Variants of a nanobody against a Bacteroidales PIN domain protein

The target was a PIN domain-containing protein from Bacteroidales.

Target sequence: MKHYFVDTNVVIDMLADREGYADAACELFDAAGRGEVHLSICALSYSTIYYILRKYAGKENAISSLRDLTDYVSILPVDAEVIRKALYSEFSDYEDAIQHYAALQDASVEGIITRNIKDYEAVI

Starting nanobody, numbered sequentially along the chain: QGQLVESGGGLVQPGGSLRLSCADAGDTSHVFFMAWYRQAPGKERELVARITRLDSIEYADFVKGRFTISRDNAKSTLYLQMNSLKPEDTAMYYCARSNRLLASEESISYWGQGTRVTVSA

In silico complex, binder last:
Amino acid sequence: MKHYFVDTNVVIDMLADREGYADAACELFDAAGRGEVHLSICALSYSTIYYILRKYAGKENAISSLRDLTDYVSILPVDAEVIRKALYSEFSDYEDAIQHYAALQDASVEGIITRNIKDYEAVI
Amino acid sequence: QGQLVESGGGLVQPGGSLRLSCADAGDTSHVFFMAWYRQAPGKERELVARITRLDSIEYADFVKGRFTISRDNAKSTLYLQMNSLKPEDTAMYYCARSNRLLASEESISYWGQGTRVTVSA
Repeated sequence: MKHYFVDTNVVIDMLADREGYADAACELFDAAGRGEVHLSICALSYSTIYYILRKYAGKENAISSLRDLTDYVSILPVDAEVIRKALYSEFSDYEDAIQHYAALQDASVEGIITRNIKDYEAVI
Repeated sequence: QGQLVESGGGLVQPGGSLRLSCADAGDTSHVFFMAWYRQAPGKERELVARITRLDSIEYADFVKGRFTISRDNAKSTLYLQMNSLKPEDTAMYYCARSNRLLASEESISYWGQGTRVTVSA
């Protein structure tokens, strides 16, 4: 079974139906629910998703949605080493750097899924 | 695309029971949760209970153990067992389906037409 790390924006696209990505994101999570793929997400992504969902749907719905999300994904930690590596990286986007180094903590991760799910499998 | 048909509503005395059913004839390949909502006259529609594809269940606080949501995947049918009914449970009850993981009324993809529940002395 393939194991992918999911970018925070892919989760938000599924939840908020942001243009052009919602169907592909939903298909991915549907496959995870069937046990056909293993998905992981950065622990810090939960904070970002909560902030966004709280504004869309309120605090209770945001928490309910995040509880449901936890049934579909494994959560990878963000510790001081991940943070430090991201700060000294050549990534132009710090949040992307954090996710990259969080994903590297699990050698079974085969790629990072971003907003162009079909066209992207990162070498890690 | 999806059609949800509720049944099982009716008139019942306080303390009585009803079992609501919702037949789902639609394509279920992307269903993330199903739910029961209710709307009393002059009130906003509110969640009663929801069940995810992976069998996680959430009840509204007012349910207090009186109602049970369940489903039969073989029959594509959602159920709400309602026990210890009170006059304040009088409302139109709607079956709902979401093709999205967002736990919000705004994420509902399909609504049924509703079944009326009346609880009166």

All structures and effects here came from comparing computer predictions, and none was measured.

Trial 1 made the mutation E58N in the nanobody's CDR2, where the glutamate hydrogen-bonded to target S64. It was predicted to impair binding severely, and the starting design remained the running best. The variant could not be placed reliably on the target. Asparagine is shorter and uncharged, so either the reach or the charge of glutamate may have mattered.

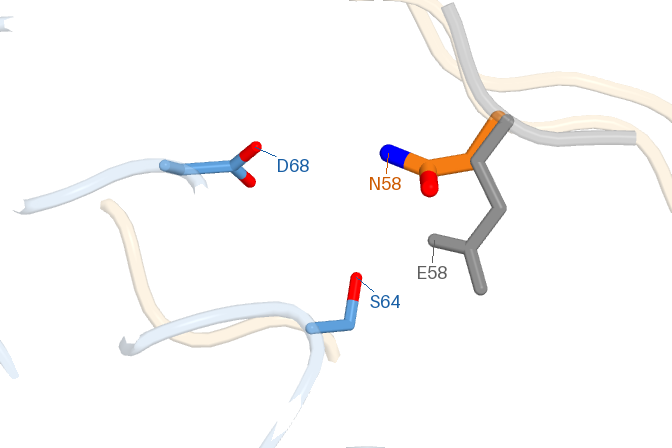
E58N, with the old side chain in gray, the new one in orange, and target S64 and D68 in blue. Throughout, dashed lines are the polar contacts of just the one model drawn; the text follows the consensus of the predictions, so the two can differ.

Trial 2 tested L101V in CDR3. The leucine lay against target M14, L15, D68, L69 and Y72, a mostly hydrophobic patch on helices. Predicted binding was greatly impaired, and no trustworthy complex emerged. Valine is also hydrophobic, but being shorter and branched at the beta carbon, it probably could not fill the same space.

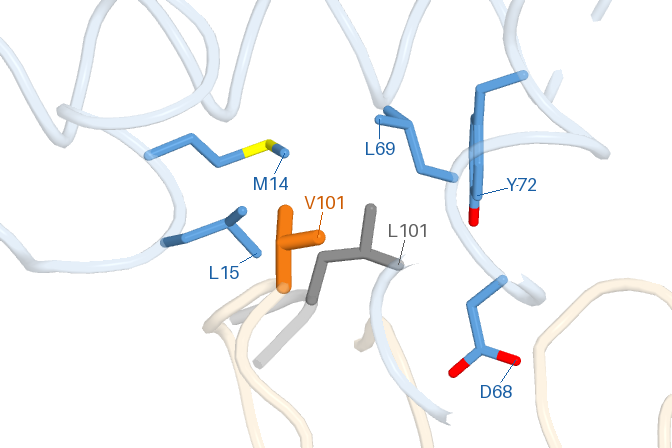
L101V laid onto the earlier design's pose, with target M14, L15, D68, L69 and Y72.

In trial 3, S104G removed a CDR3 side chain that only grazed target A57 and N61. Predicted binding was essentially unchanged, and the serine was kept. The glycine still brushed N61, and binder A103 gained a contact with that same target residue, while binder R100 lost its hydrogen bond to the backbone of target L15. The serine side chain seemed to contribute little.

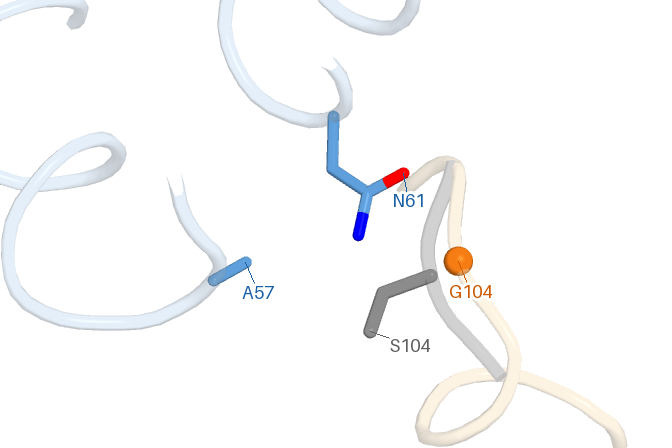
S104G beside target A57 and N61.

Trial 4, L101G, took away the side chain that rested on the target patch around M14, L15 and Y72. This was predicted to impair binding heavily. There was no dependable pose to inspect, but glycine would presumably leave the patch uncovered and make the loop more flexible.

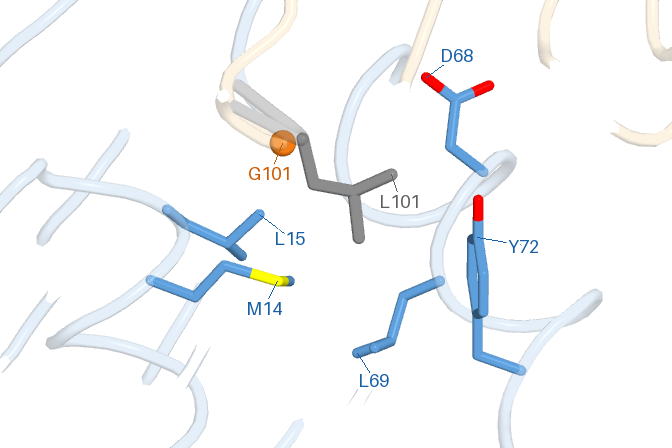
L101G with target M14, L15, D68, L69 and Y72.

Trial 5 exchanged the leucine on that same patch for its isomer, L101I. The prediction was a large impairment of binding, with the nanobody's placement left uncertain. Since the two residues match in size and hydrophobicity, shape was the likely issue: isoleucine branches next to the backbone, and leucine one carbon farther out.

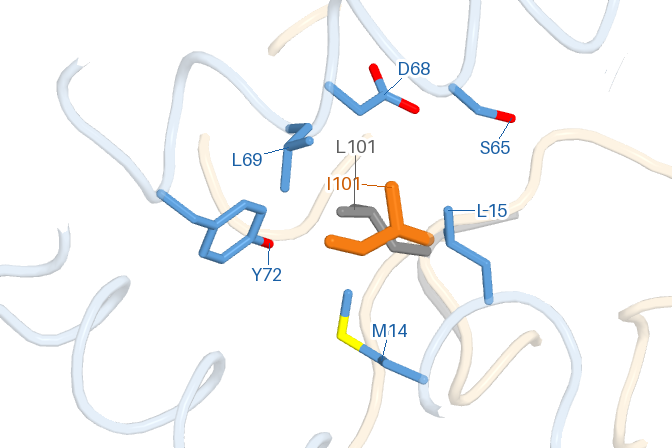
L101I with target M14, L15, S65, D68, L69 and Y72.

Trial 6 moved to CDR1 with H30R, replacing a histidine that leaned on target E27. The mutation was predicted to improve binding, and this variant became the running best. The arginine formed a salt bridge with target D23 and lay along C26 and D30, and binder F32 also picked up a contact with target D30. A long, positively charged side chain plausibly suited this acidic stretch of helix better than a shorter, mostly neutral histidine.

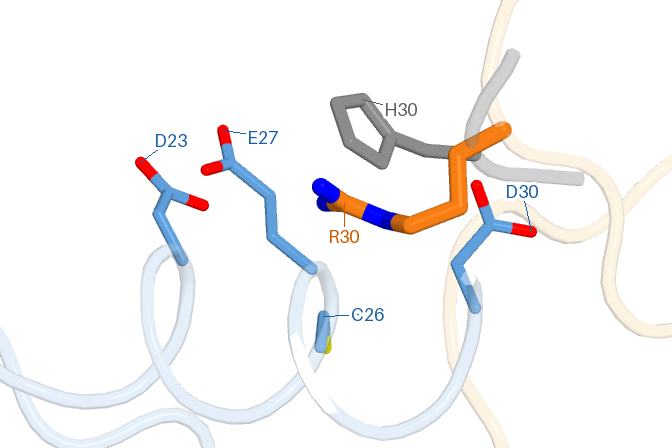
H30R beside target D23, C26, E27 and D30.

On that background, trial 7 introduced S56R in CDR2, where the serine hydrogen-bonded to target D71. Predicted binding improved, so the running best now carried H30R and S56R. The arginine gave up that bond, but stretched across target R67 and D68, made a salt bridge with D68 and hydrogen-bonded to the backbone of target S64. These gains apparently outweighed its closeness to the positive charge of R67.

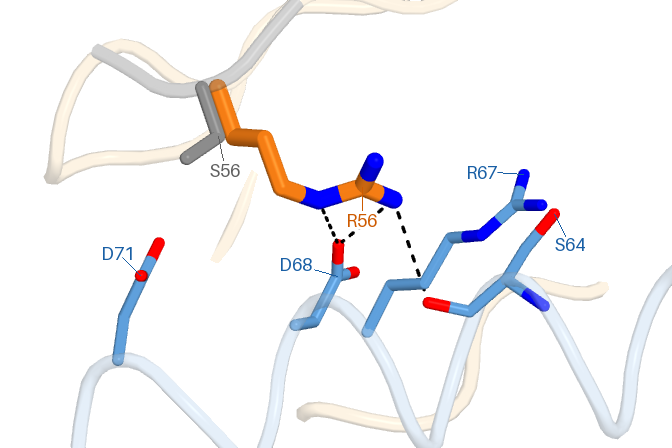
S56R with target S64, R67, D68 and D71.

Trial 8, R50T, changed another CDR2 arginine that formed a salt bridge with target D68. A severe impairment of binding was predicted, and the variant had no convincing bound position. Threonine has neither the length nor the charge to make that bridge, and binder R56 apparently could not compensate.

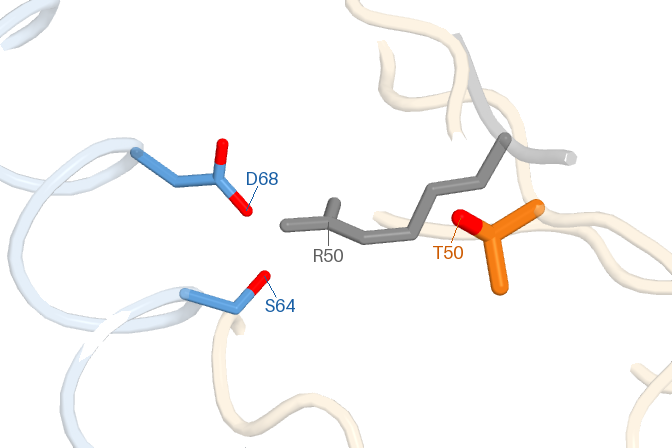
R50T near target S64 and D68.

Trial 9 made A103K in CDR3. The alanine sat against target S64 and S65, with its backbone hydrogen-bonded to S65. Lysine was predicted to impair binding sharply. The resulting pose was too uncertain to read, but a long side chain may have been hard to accommodate where the loop ran so close to the helix.

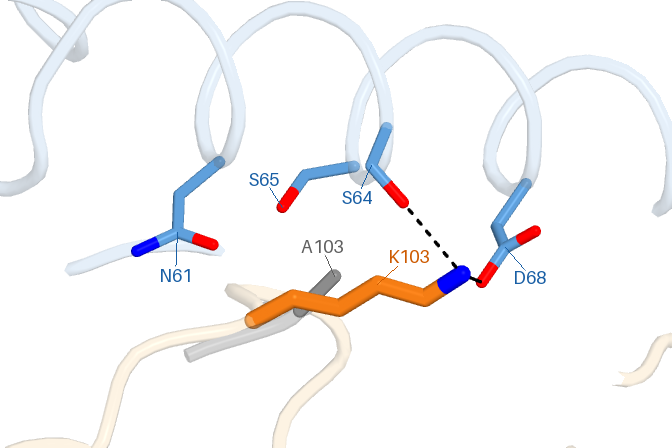
A103K with target N61, S64, S65 and D68.

In trial 10, A103P replaced the same alanine facing target S64 and S65. Here too, predicted binding was badly impaired and no reliable complex formed. Proline lacks an amide hydrogen and restricts the backbone, so it could have disrupted the hydrogen bond to S65 or the shape of the loop.

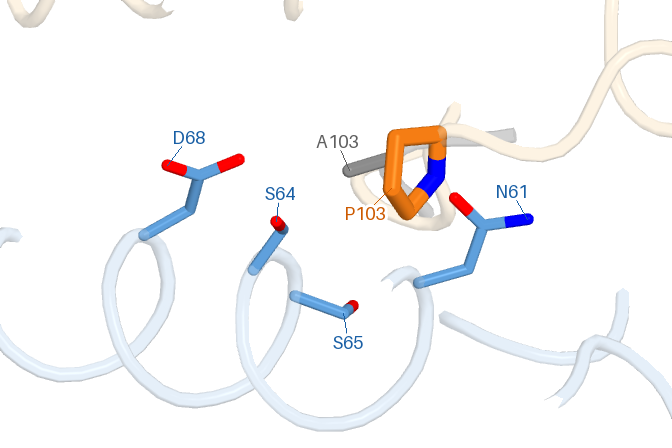
A103P with target N61, S64, S65 and D68.

Trial 11 repeated L101I, now with H30R and S56R present and the leucine still touching target M14, L15, D68, L69 and Y72. It was predicted to impair binding, though less drastically than in trial 5, and leucine stayed. This time the complex could be interpreted: isoleucine kept most of the patch but traded target L69 for F29. The added arginines may have helped hold the nanobody in place despite a poorer fit at this position.

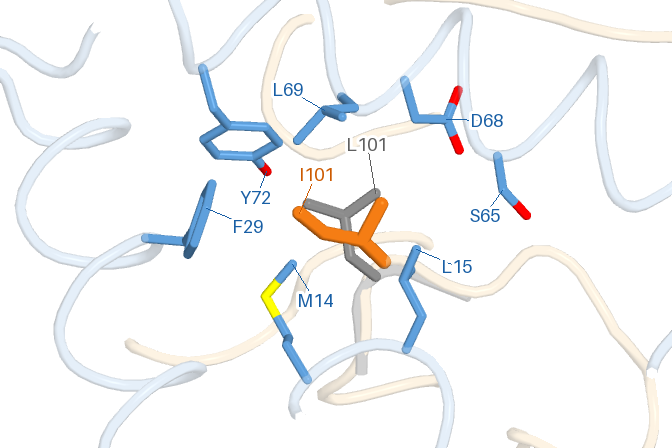
L101I with target M14, L15, F29, S65, D68, L69 and Y72.

Trial 12 tested S104L, at a serine that in the running best contacted target N61. It made no appreciable difference to predicted binding and was not carried forward. The leucine touched target A57 instead, while binder L102 lost contact with target L53. With glycine and leucine both neutral, position 104 looked like a tolerant spot at the edge of the interface.

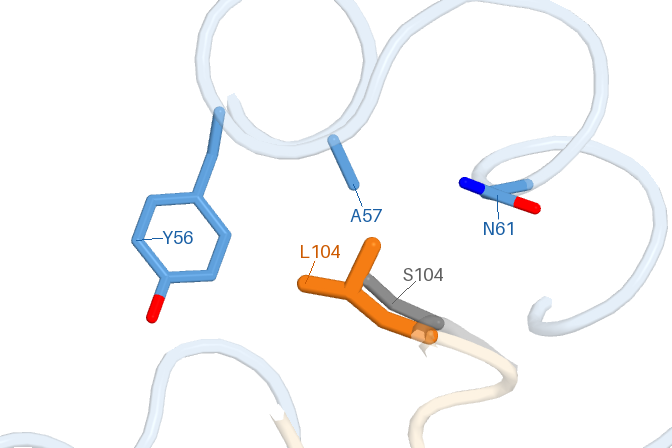
S104L beside target Y56, A57 and N61.

Trial 13 introduced R100I in CDR3, where the arginine lay against target D17 and hydrogen-bonded to the backbone of target L15. Binding was predicted to be strongly impaired. Isoleucine still touched D17, but the hydrogen bond was gone. A nonpolar side chain was probably a poor partner for an acidic loop residue and a backbone carbonyl.

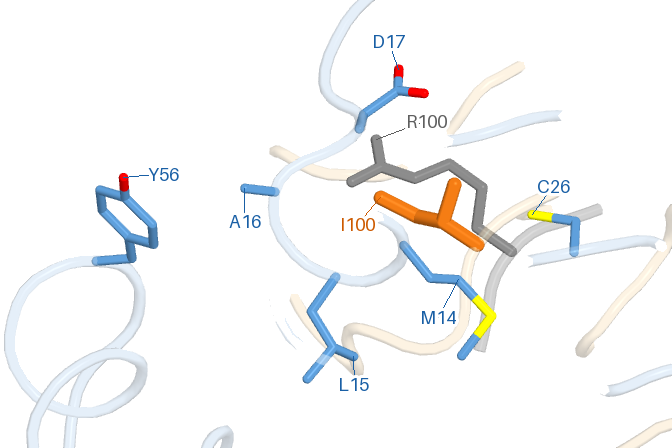
R100I with target M14, L15, A16, D17, C26 and Y56.

Trial 14, R56K, replaced the arginine that spanned target R67 and D68, paired with D68 and bonded to the S64 backbone. It was predicted to impair binding by a wide margin. The lysine turned to a salt bridge with target D71 and a hydrogen bond to the R67 backbone, and binder R30 lost its contact with target C26. Positive charge alone was evidently insufficient. Arginine's flat guanidinium group may have been what allowed packing and hydrogen bonding together around D68.

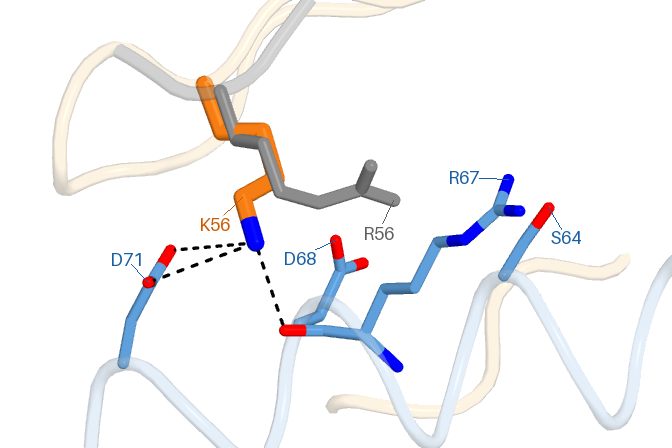
R56K with target S64, R67, D68 and D71.

In trial 15, F32L replaced a CDR1 ring nestled among target C26, F29, D30 and Y72. The change impaired predicted binding. Leucine reached only C26, while binder R30 came away from that cysteine and binder L101 from target D68. Binder R30 gained a salt bridge and packing with target E27, and binder R53 settled against target D30, but these shifts seemingly could not replace the broad aromatic surface.

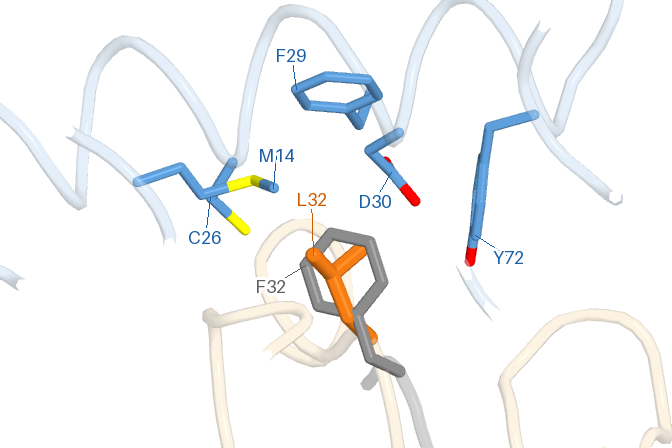
F32L with target M14, C26, F29, D30 and Y72.

Trial 16 made A103M, returning to the alanine that lay on target S64 and S65. The prediction showed greatly impaired binding. Methionine kept the backbone hydrogen bond to S65 and added another to target N61, but now rested on N61 and S64 and no longer on S65. Elsewhere, binder R56 gained a salt bridge with target D71, and binder R30 lost touch with target C26. These contacts did not explain so large an effect, although the lysine and proline results also pointed to a need for a small residue with an ordinary backbone.

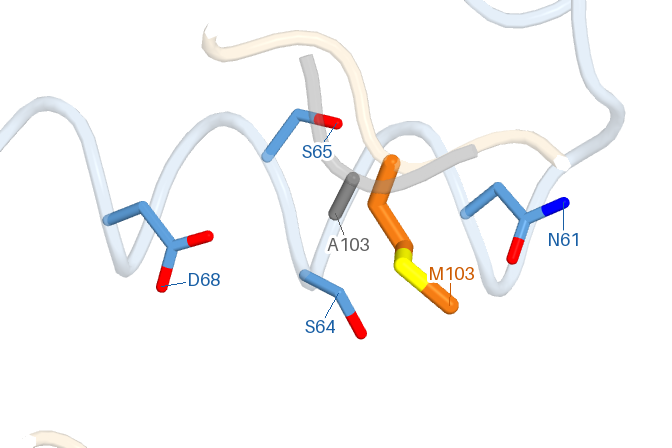
A103M with target N61, S64, S65 and D68.

Trial 17 tested R53Q in CDR2. The arginine made a salt bridge with target D30 and also sat near the positive charge of target R34. Glutamine was predicted to improve binding, and the variant became the running best. In place of the salt bridge, it hydrogen-bonded to target Y72. That bond, together with relief from repulsion by R34, probably more than paid for the lost ion pair.

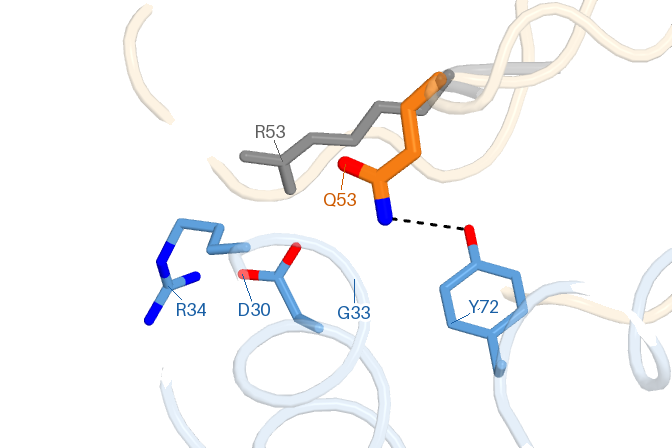
R53Q with target D30, G33, R34 and Y72.

The best design overall combined H30R, R53Q and S56R. It was predicted to bind far better than the starting nanobody, and its interface was modelled with confidence.

Final sequence: QGQLVESGGGLVQPGGSLRLSCADAGDTSRVFFMAWYRQAPGKERELVARITQLDRIEYADFVKGRFTISRDNAKSTLYLQMNSLKPEDTAMYYCARSNRLLASEESISYWGQGTRVTVSA

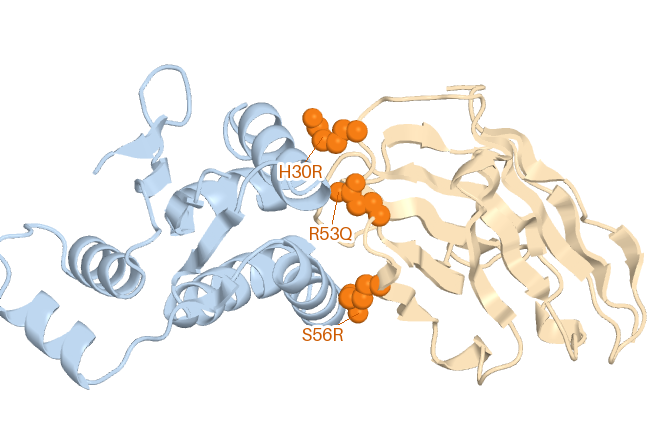
The whole final complex, with the target in pale blue, the nanobody in pale orange, and the side chains changed by H30R, R53Q and S56R as orange spheres.

Taken together, the predictions favored a closely fitted hydrophobic center. That meant leucine at binder position 101, against target M14, L15, L69 and Y72, and phenylalanine at 32, against target C26, F29, D30 and Y72. Binder L54 and L102 added packing but were never varied. Around this center they favored arginines facing the target's acidic groups, with binder R30 at D23, R50 and R56 at D68, and R100 at D17. They also favored glutamate at binder position 58, reaching target S64, alanine at 103, close against target S64 and S65, and neutral glutamine at 53, where an arginine had approached target R34. Binder position 104 tolerated both a smaller and a larger residue.

The changes to avoid, on these predictions, were a smaller or beta-branched residue at binder position 101, loss of the ring at 32, a long side chain or proline at 103, and shorter, uncharged replacements at 50, 58 and 100. Even leucine to isoleucine at 101 and arginine to lysine at 56 impaired predicted binding, which suggested that this surface called for particular side-chain shapes as well as matching charge and hydrophobicity.